A tyrosine on one helix marks the site studied here on a putative AsnC-family transcriptional regulator from Microthrix. Around it lie a phenylalanine, a leucine and several charged residues, with a partly hydrophobic stretch of strands alongside. The binder was an antibody Fv, numbered sequentially along its heavy and light chains.

Target sequence: MQGFTVMDATDINILAALQADGRMTNRDLGEHVGLSEAACSRRVSELVRSGAIRRFTAEIDPLAVGLGLRVFLLVRMKATTGAELDAFEEQVQRIPAIVRCHKLIGEIDYLMMVVAKDLDEFDQIYKKHLIRLPGVDRTTSLAALSNVKVGTQLPTDMMKT

Starting design: VH: EVQLQESGPGLVKPSETLSLTCTVSGDSISGYNWNWIRQPPGRALEWMGYISSDGDTSYSLSLRSRITISRDTSKNQYSLRLSSVTAADTAMYYCALQHPVLNVLRYWGQGTTVTVSS VL: DIVLTQSPSSLSASVGDRVTITCRASESRIEWGSAELHWFQQKPGKAPKLLIYLNSLLHSGVPSRFSGSGSGTDFTLTISSLQPEDFATYYCQQFNGDTGTFGQGTKLEIK

Co-folded model of the target and the binder:
Amino acid sequence: MQGFTVMDATDINILAALQADGRMTNRDLGEHVGLSEAACSRRVSELVRSGAIRRFTAEIDPLAVGLGLRVFLLVRMKATTGAELDAFEEQVQRIPAIVRCHKLIGEIDYLMMVVAKDLDEFDQIYKKHLIRLPGVDRTTSLAALSNVKVGTQLPTDMMKT
Amino acid sequence: EVQLQESGPGLVKPSETLSLTCTVSGDSISGYNWNWIRQPPGRALEWMGYISSDGDTSYSLSLRSRITISRDTSKNQYSLRLSSVTAADTAMYYCALQHPVLNVLRYWGQGTTVTVSS
Amino acid sequence: DIVLTQSPSSLSASVGDRVTITCRASESRIEWGSAELHWFQQKPGKAPKLLIYLNSLLHSGVPSRFSGSGSGTDFTLTISSLQPEDFATYYCQQFNGDTGTFGQGTKLEIK
Repeated sequence: MQGFTVMDATDINILAALQADGRMTNRDLGEHVGLSEAACSRRVSELVRSGAIRRFTAEIDPLAVGLGLRVFLLVRMKATTGAELDAFEEQVQRIPAIVRCHKLIGEIDYLMMVVAKDLDEFDQIYKKHLIRLPGVDRTTSLAALSNVKVGTQLPTDMMKT
Repeated sequence: EVQLQESGPGLVKPSETLSLTCTVSGDSISGYNWNWIRQPPGRALEWMGYISSDGDTSYSLSLRSRITISRDTSKNQYSLRLSSVTAADTAMYYCALQHPVLNVLRYWGQGTTVTVSS
Repeated sequence: DIVLTQSPSSLSASVGDRVTITCRASESRIEWGSAELHWFQQKPGKAPKLLIYLNSLLHSGVPSRFSGSGSGTDFTLTISSLQPEDFATYYCQQFNGDTGTFGQGTKLEIK
């Protein structure tokens, strides 16, 4: 394991600031956290290298791009081997319309979110991809009525104590 | 385009077996649940049962002792058999395809009338 | 088995009226809350047509005056401004596990 540095309070403040505004310059970020531009640049680079910052991306509203159908699928698997579970998970990774998938403990094996424009596009996604998912016993679908809270920001203040 | 067409005798005598076939064109029937729904004249729609993509069946409780649904995926067809019919089984019979993930009856046939009469 | 009860069984309304039809399930879909409820329109001699799926999603080609809402056991179909072509019978429908059920229907007639 290489390149991992123990994070201090300044690193945590950098993460909080970048979660709020990922386009903040190293100058503005340094001013925000009390570092020179160069010191801030080195800290951000180390956070990226260590994997604490995985990547910089844009957060897109699905409705802005016409993805009006959002469905959570509760997936129960057949009594299956670990190899079949691995095959399921590998296939899920290849399906762009599945934007979230979590393996669960309990009665339901997976929670995943599928996005589409409408029912006809979902039918095409189903025929092309979802039907081929190995080991599925049954699914329950739950339509997303509204986004009450959608966030990618982690509560970094909890790490300071 | 997916299209469904029901076929079979329009008249069946009491105590005999009603037998219908649904033929699907435009797509394969594998990957869907294949439903039969009926509607007596002037009455509500009544779900009868389905056969799943894996060949498992589910039937309404009231018909379970008399109904059989089967499929032939090589012919893109599935069938309904309802034994020991009475006048109460006179209805319009529909076949319909159900997405097994969303549980939506997306595609319907036009229906065929079956009369149970001496 | 789940029973779907629609209210009213029939109603008369005029073009331009706002119409509300309810569907009540005898029990909620187990463990996970909201059921996947669908609404169909049926005109005499025709197969049912899908209007609303998954409680509230409008099927392609259905006018925006149609809307669906509800969760748990109580669901509503609303037509915001009734048009002449909307006079039909309306059904709610769902699967509870492996068992399908239709409501008894609501006949909407012109006043």

In the starting model, heavy CDR-H3 lay against target Tyr126 and Phe122, while light CDR-L2 and the adjoining framework covered target Leu69 and Ala143. All structures and effects on binding described here were computed, and none has been tested by experiment.

## Step 1: Heavy 32 and light 54

Changing heavy tyrosine 32 to glycine and light leucine 54 to isoleucine made the modelled interface deteriorate. In CDR-H1, Tyr32 had hydrogen-bonded to target Asp123, and in CDR-L2, Leu54 had rested on target Ala143. The variant could not be placed reliably, so its contacts were unknown. Glycine cannot supply the side-chain hydrogen bond, and isoleucine branches closer to the backbone than leucine, so either mutation could have been responsible. Neither was kept.

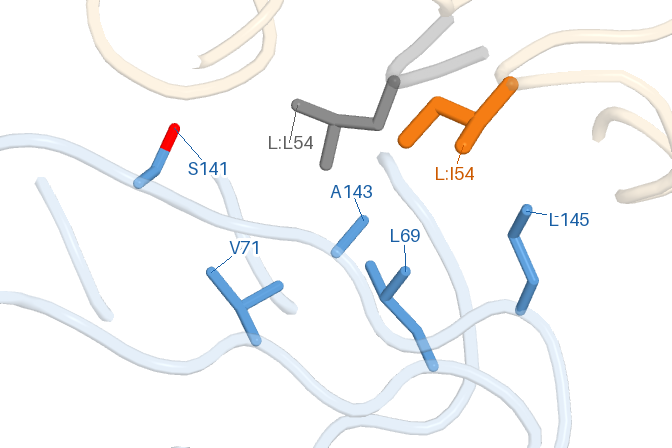
Light leucine 54 to isoleucine near target Leu69, Ala143 and Leu145, with the old side chain gray, the new one orange and target residues blue. Throughout, dashed lines are the polar contacts of just the one model drawn; the text goes by what most predictions agree on, which may be fewer bonds.

## Step 2: Heavy 99 and light 32

Heavy histidine 99 to lysine, paired with light tryptophan 32 to leucine, came out behind in the prediction. In CDR-H3, His99 had lain against target Asp123 and Tyr126. Lysine reached target Leu119 and formed salt bridges with Asp120 and Asp123, but left Tyr126. In CDR-L1, the smaller leucine retained target Leu74 and Thr140 while exchanging Ile108 for Leu142.

Nearby, heavy Arg106 lost its contact with target Leu119, and heavy Tyr107 its hydrogen bond to target Asp123. The new salt bridges apparently did not repay the combined losses, and the pair was dropped.

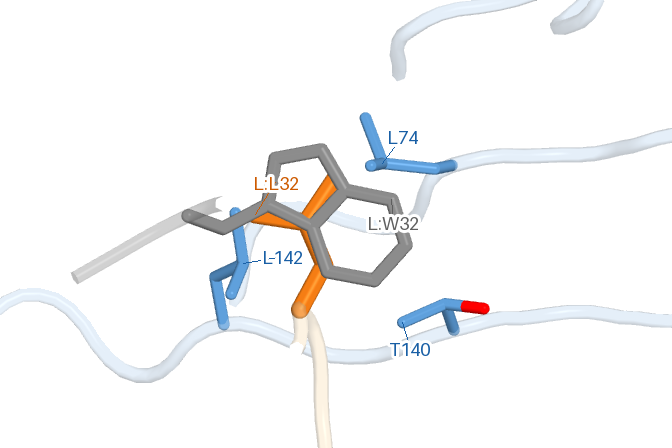
Light tryptophan 32 to leucine beside target Leu74, Thr140 and Leu142, with the old binder superimposed on the new pose.

## Step 3: Heavy 102

With heavy leucine 102 to glutamate alone, computed binding went down sharply. This CDR-H3 leucine had nestled against target Val71 and Phe122, whereas the variant had no dependable binding pose. The likely cause was the cost of stripping water from a carboxylate next to two nonpolar side chains that offer nothing to balance its charge. Leucine stayed.

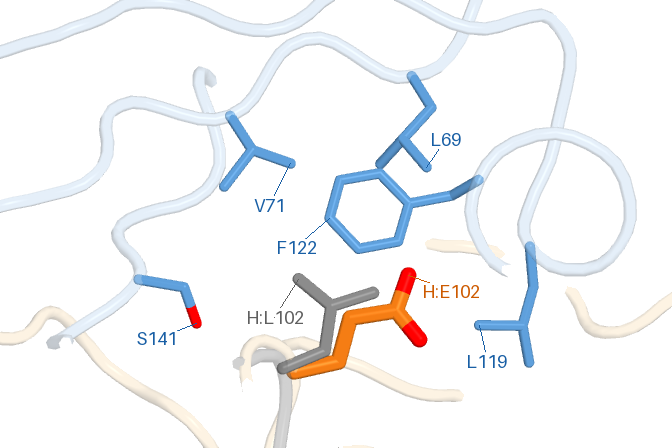
Heavy leucine 102 to glutamate near target Val71, Leu119 and Phe122, with the variant overlaid on the earlier pose.

## Step 4: Light 34

Light serine 34 to proline left the modelled interface about as good as before. The CDR-L1 serine had only grazed target Leu142, and proline made no lasting contact. Heavy Tyr107 lost its hydrogen bond to target Asp123, and light Tyr53 its contact with target Leu69, at no evident cost. The starting design remained the best design so far.

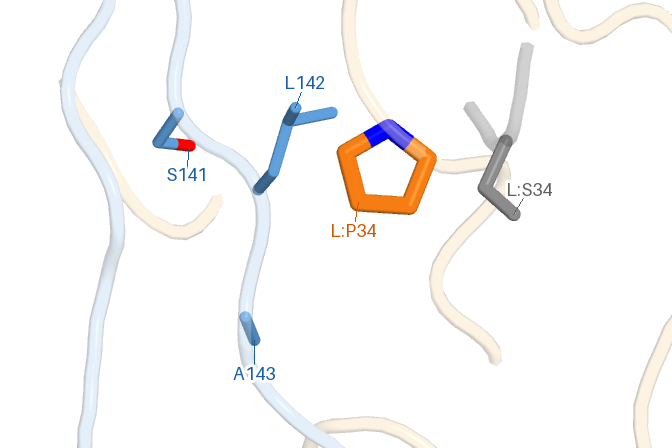
Light serine 34 to proline beside target Ser141, Leu142 and Ala143.

## Step 5: Heavy 102, light 34 and light 57

The combination of heavy leucine 102 to lysine, light serine 34 to aspartate and light leucine 57 to glutamine was far inferior by the score and was discarded. No trustworthy pose emerged. Two nonpolar contacts had been at stake: heavy Leu102 on target Val71 and Phe122, and light Leu57, in CDR-L2, on target Leu69. Taken with step 3, the result suggested that heavy position 102 accepts neither charge, although the two light mutations may have shared the blame.

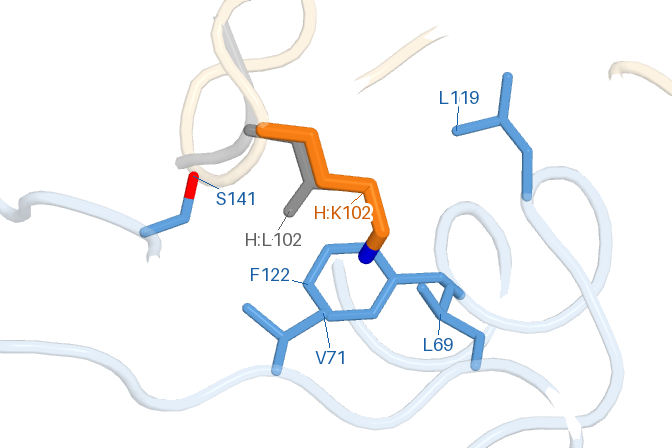
Heavy leucine 102 to lysine near target Val71 and Phe122, with the variant overlaid on the earlier pose.

## Step 6: Light 29

Computed binding held about level when light arginine 29 was mutated to tryptophan. The arginine, in CDR-L1, had just brushed target Thr140, and tryptophan found no consistent partner. A large aromatic ring presumably adds little without a surface to lie on, and the mutation was not retained.

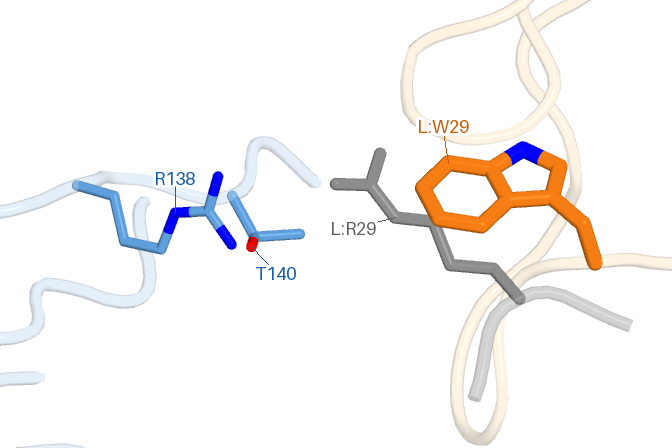
Light arginine 29 to tryptophan with target Arg138 and Thr140.

## Step 7: Light 34 and 53

Light serine 34 to aspartate together with light tyrosine 53 to histidine came out far behind in the prediction. Although a framework residue, Tyr53 had pressed against target Leu69 and Leu119 and hydrogen-bonded to the Leu119 backbone. The variant's placement was uncertain, but the shorter, more polar histidine would probably struggle to fill both roles. Light Asp34, which put a charge where serine had skimmed target Leu142, had also been present in step 5 and could not be cleared. Both mutations were rejected.

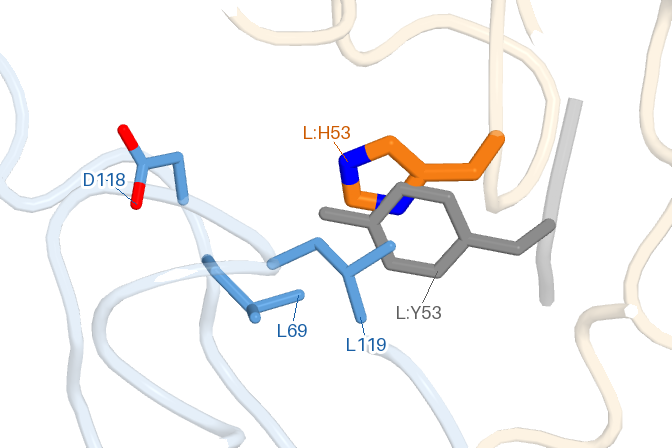
Light tyrosine 53 to histidine beside target Leu69, Asp118 and Leu119.

## Step 8: Heavy 101, heavy 102 and light 60

After heavy valine 101 to proline, heavy leucine 102 to valine and light serine 60 to aspartate, the modelled interface deteriorated severely. The two CDR-H3 residues had together covered target Val71, Leu73, Phe122 and Tyr126, and light Ser60 had been at the edge of contact with target Asp120.

With no reliable pose, several explanations remained open. Proline restricts the backbone and removes its amide hydrogen, valine has less reach than leucine, and the new aspartate could have repelled target Asp120. The starting design stood.

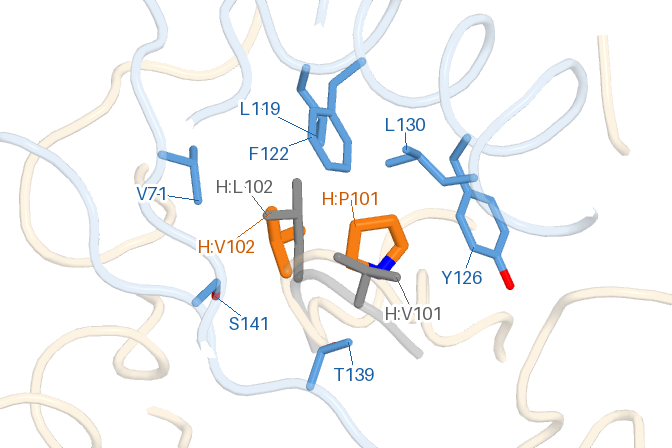
Heavy valine 101 to proline and leucine 102 to valine near target Val71, Phe122 and Tyr126, with the variant overlaid on the earlier pose.

## Step 9: Light 57

Light leucine 57 to tyrosine made computed binding go up. Tyrosine preserved the leucine's contact with target Leu69 and added a hydrogen bond to the backbone of target Ala144, although heavy Tyr107 lost its bond to target Asp123. The residue seemed to suit a spot where a nonpolar side chain adjoins accessible backbone, with the ring serving one and the hydroxyl the other. This variant became the best design so far.

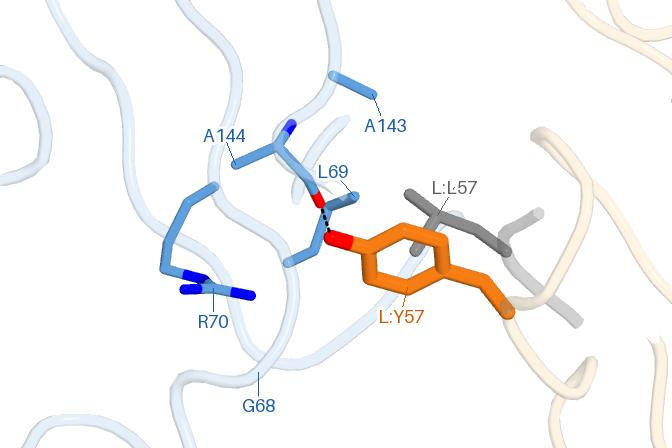
Light leucine 57 to tyrosine beside target Leu69, Ala143 and Ala144.

## Step 10: Heavy 54 and 101

Adding heavy aspartate 54 to arginine and heavy valine 101 to leucine gave a design that came out ahead in the prediction. In the preceding model, Val101 had touched target Phe122 and Tyr126 and hydrogen-bonded through its backbone to target Ser141. Leucine kept these interactions and extended to target Thr139. In CDR-H2, Asp54 had lacked a stable partner, while arginine just reached target Val136 and Asp137.

Fuller packing and a more suitable charge near target Asp137 were both plausible contributions, but they were not tested separately. Both mutations were carried forward.

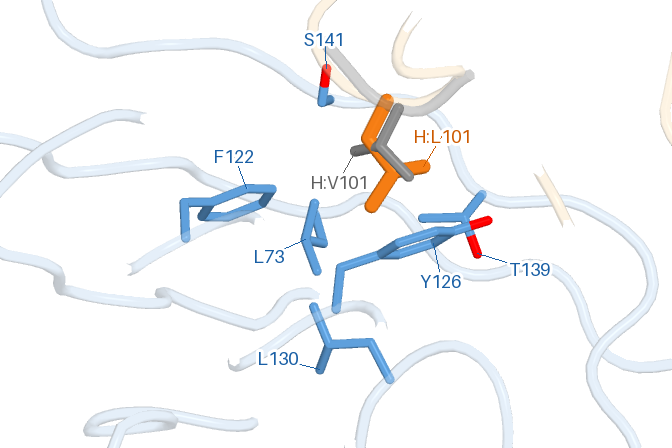
Heavy valine 101 to leucine among target Phe122, Tyr126, Thr139 and Ser141.

## Step 11: Heavy 31, light 55 and light 59

Heavy glycine 31 to leucine, light asparagine 55 to phenylalanine and light histidine 59 to arginine together improved the modelled interface. In CDR-H1, Leu31 kept the glycine's backbone hydrogen bond to target Tyr126 and laid its side chain against target Lys127. In CDR-L2, Phe55 met target Leu145 as asparagine had, but with a nonpolar surface. Light Arg59 formed a salt bridge with target Asp120, which histidine had scarcely reached.

Heavy Tyr32 also gained contact with target Tyr126, and heavy Arg106 with target Asp123, while heavy Asp27 came close to the like charge of that aspartate. No single mutation could be credited, and all three entered the best design so far.

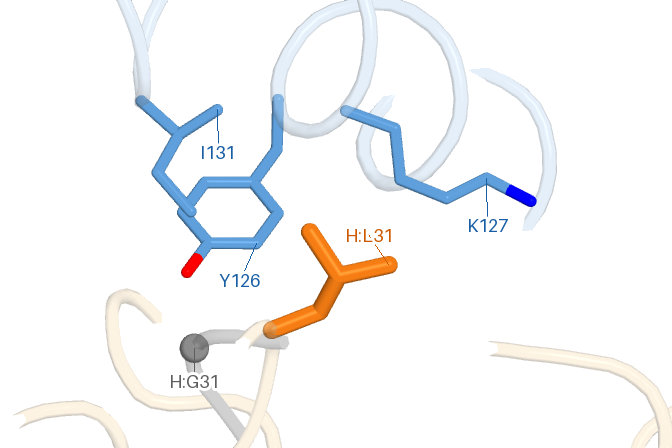
Heavy glycine 31 to leucine beside target Tyr126, Lys127 and Ile131.

## Step 12: Heavy 106

Heavy arginine 106 to valine was roughly equal by the score. The CDR-H3 arginine had contacted target Leu119 and formed salt bridges with Asp120 and Asp123, and valine retained only the contact with Leu119. The bridges may have contributed little overall, since pairing charges costs them hydration and both aspartates had other partners. Arginine was kept.

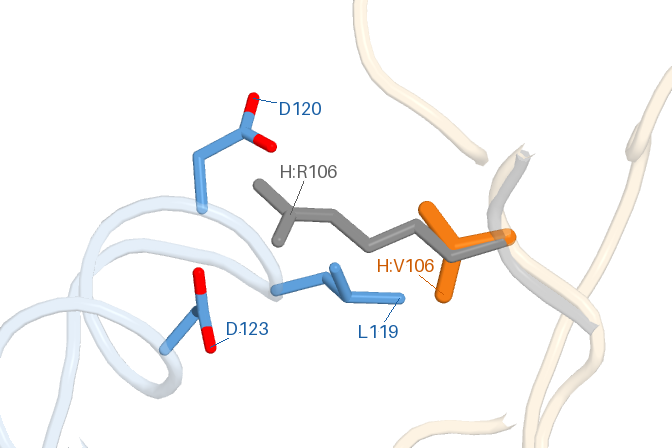
Heavy arginine 106 to valine with target Leu119, Asp120 and Asp123.

## Step 13: Light 30, 36 and 100

Three light mutations, isoleucine 30 to phenylalanine, glutamate 36 to valine and glycine 100 to serine, left computed binding essentially unchanged. Position 30 in CDR-L1 and position 100 in CDR-L3 had no persistent target contact before or after. Light Glu36, hydrogen-bonded to target Ser141 at the start, had by now only a marginal contact there, which valine lost. Little seemed to depend on these side chains, and none of the mutations was adopted.

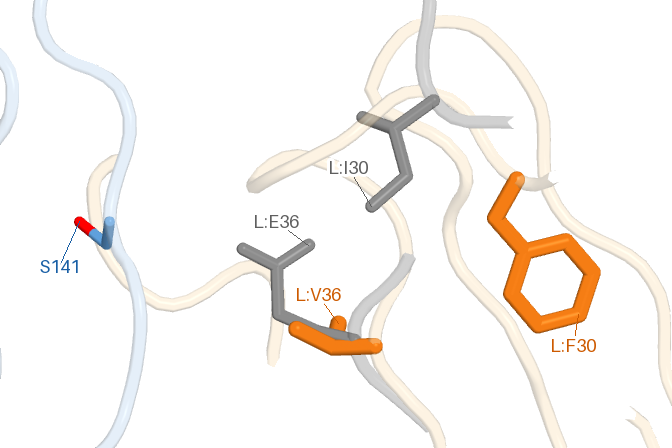
Light glutamate 36 to valine and isoleucine 30 to phenylalanine with target Ser141.

## Step 14: Light 34

Mutating light serine 34 to glycine produced a near tie in the prediction. Serine's faint contacts with target Ser141 and Leu142 disappeared. Since both rigid proline and flexible glycine had been tolerated, the serine side chain probably supplied little. The best design so far was unchanged.

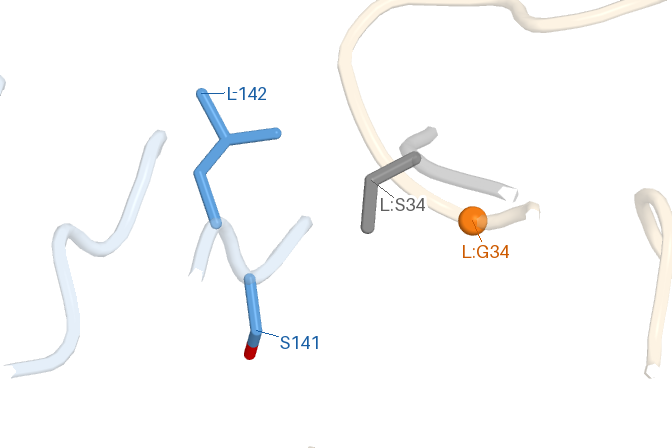
Light serine 34 to glycine beside target Ser141 and Leu142.

## Step 15: Heavy 30, 32 and 101

With heavy serine 30 to phenylalanine, tyrosine 32 to phenylalanine and leucine 101 to threonine, computed binding went down steeply. Heavy position 30 stayed clear of the target. Heavy Phe32 retained target Lys127 but lost the hydrogen bond to Asp123 and the packing against Asp123 and Tyr126. Heavy Thr101 still met target Phe122 and Tyr126 and picked up Leu73, but gave up Thr139 and its backbone bond to Ser141.

Elsewhere, heavy Leu31 reached target Ile131, and heavy Arg54 bonded to the backbone of target Val136 while approaching the like charge of target Lys78. The missing tyrosine hydroxyl and a polar threonine in nonpolar surroundings were both likely liabilities, though neither was isolated. The set was discarded.

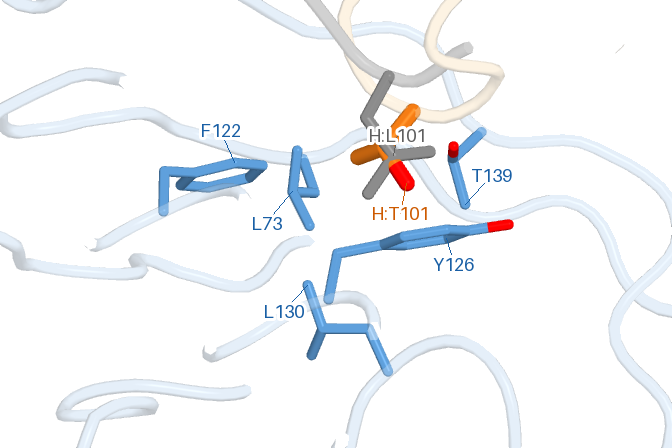
Heavy leucine 101 to threonine among target Leu73, Phe122, Tyr126 and Thr139.

## Step 16: Heavy 99 and 106

Heavy histidine 99 to tryptophan with heavy arginine 106 to histidine proved greatly inferior by the score. His99 had fitted against target Phe122, Asp123 and Tyr126, with a hydrogen bond to Asp123. Tryptophan lay instead on target Leu119, Asp120 and Asp123, without that bond or either aromatic contact. Heavy His106 retained target Leu119 but no salt bridges, and heavy Arg54 gained a bond to the backbone of target Val136.

Losing those bridges had cost little in step 12, so suspicion fell on position 99, where lysine had also abandoned target Tyr126. A penalty specific to heavy His106 remained possible, and neither mutation was kept.

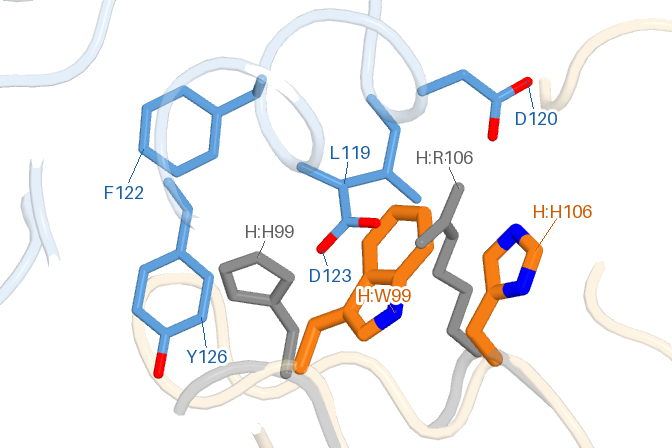
Heavy histidine 99 to tryptophan and arginine 106 to histidine with target Leu119, Asp120, Phe122, Asp123 and Tyr126.

## The resulting design

The best design overall came from step 11. It carried heavy Leu31, Arg54 and Leu101 and light Phe55, Tyr57 and Arg59. It came out far ahead of the start in the prediction, with moderate confidence in its modelled interface.

Final design: VH: EVQLQESGPGLVKPSETLSLTCTVSGDSISLYNWNWIRQPPGRALEWMGYISSRGDTSYSLSLRSRITISRDTSKNQYSLRLSSVTAADTAMYYCALQHPLLNVLRYWGQGTTVTVSS VL: DIVLTQSPSSLSASVGDRVTITCRASESRIEWGSAELHWFQQKPGKAPKLLIYLFSYLRSGVPSRFSGSGSGTDFTLTISSLQPEDFATYYCQQFNGDTGTFGQGTKLEIK

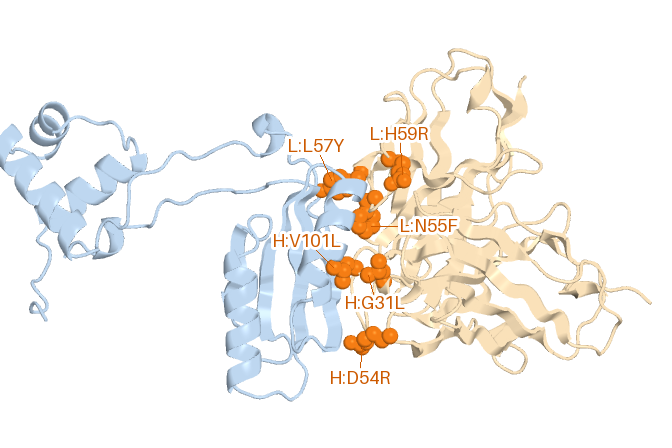
The whole final complex, with the target pale blue, the binder pale orange and the side chains that differ from the start as orange spheres.

The predictions favored a nonpolar CDR-H3 center, with leucines at heavy 101 and 102 covering target Val71, Phe122, Tyr126 and Thr139. Beside it, they favored keeping heavy His99 and Tyr32, rings that both packed against target Tyr126 and hydrogen-bonded to Asp123. On the light chain, tyrosines at 53 and 57 similarly combined packing on target Leu69 with hydrogen bonds to the target backbone. At the rim, the favored combinations placed hydrophobic side chains at heavy 31 and light 55, and arginines at heavy 54 and light 59, near target Asp137 and Asp120 respectively.

The clearest thing to avoid was a charge at heavy 102, shown directly for glutamate. Evidence from combined mutations also argued against proline or threonine at heavy 101, valine at heavy 102, aspartate at light 34, and replacing heavy Tyr32, heavy His99 or light Tyr53. Salt bridges alone were a poor guide, and the predictions favored designs that added contacts while preserving the packing around target Phe122 and Tyr126.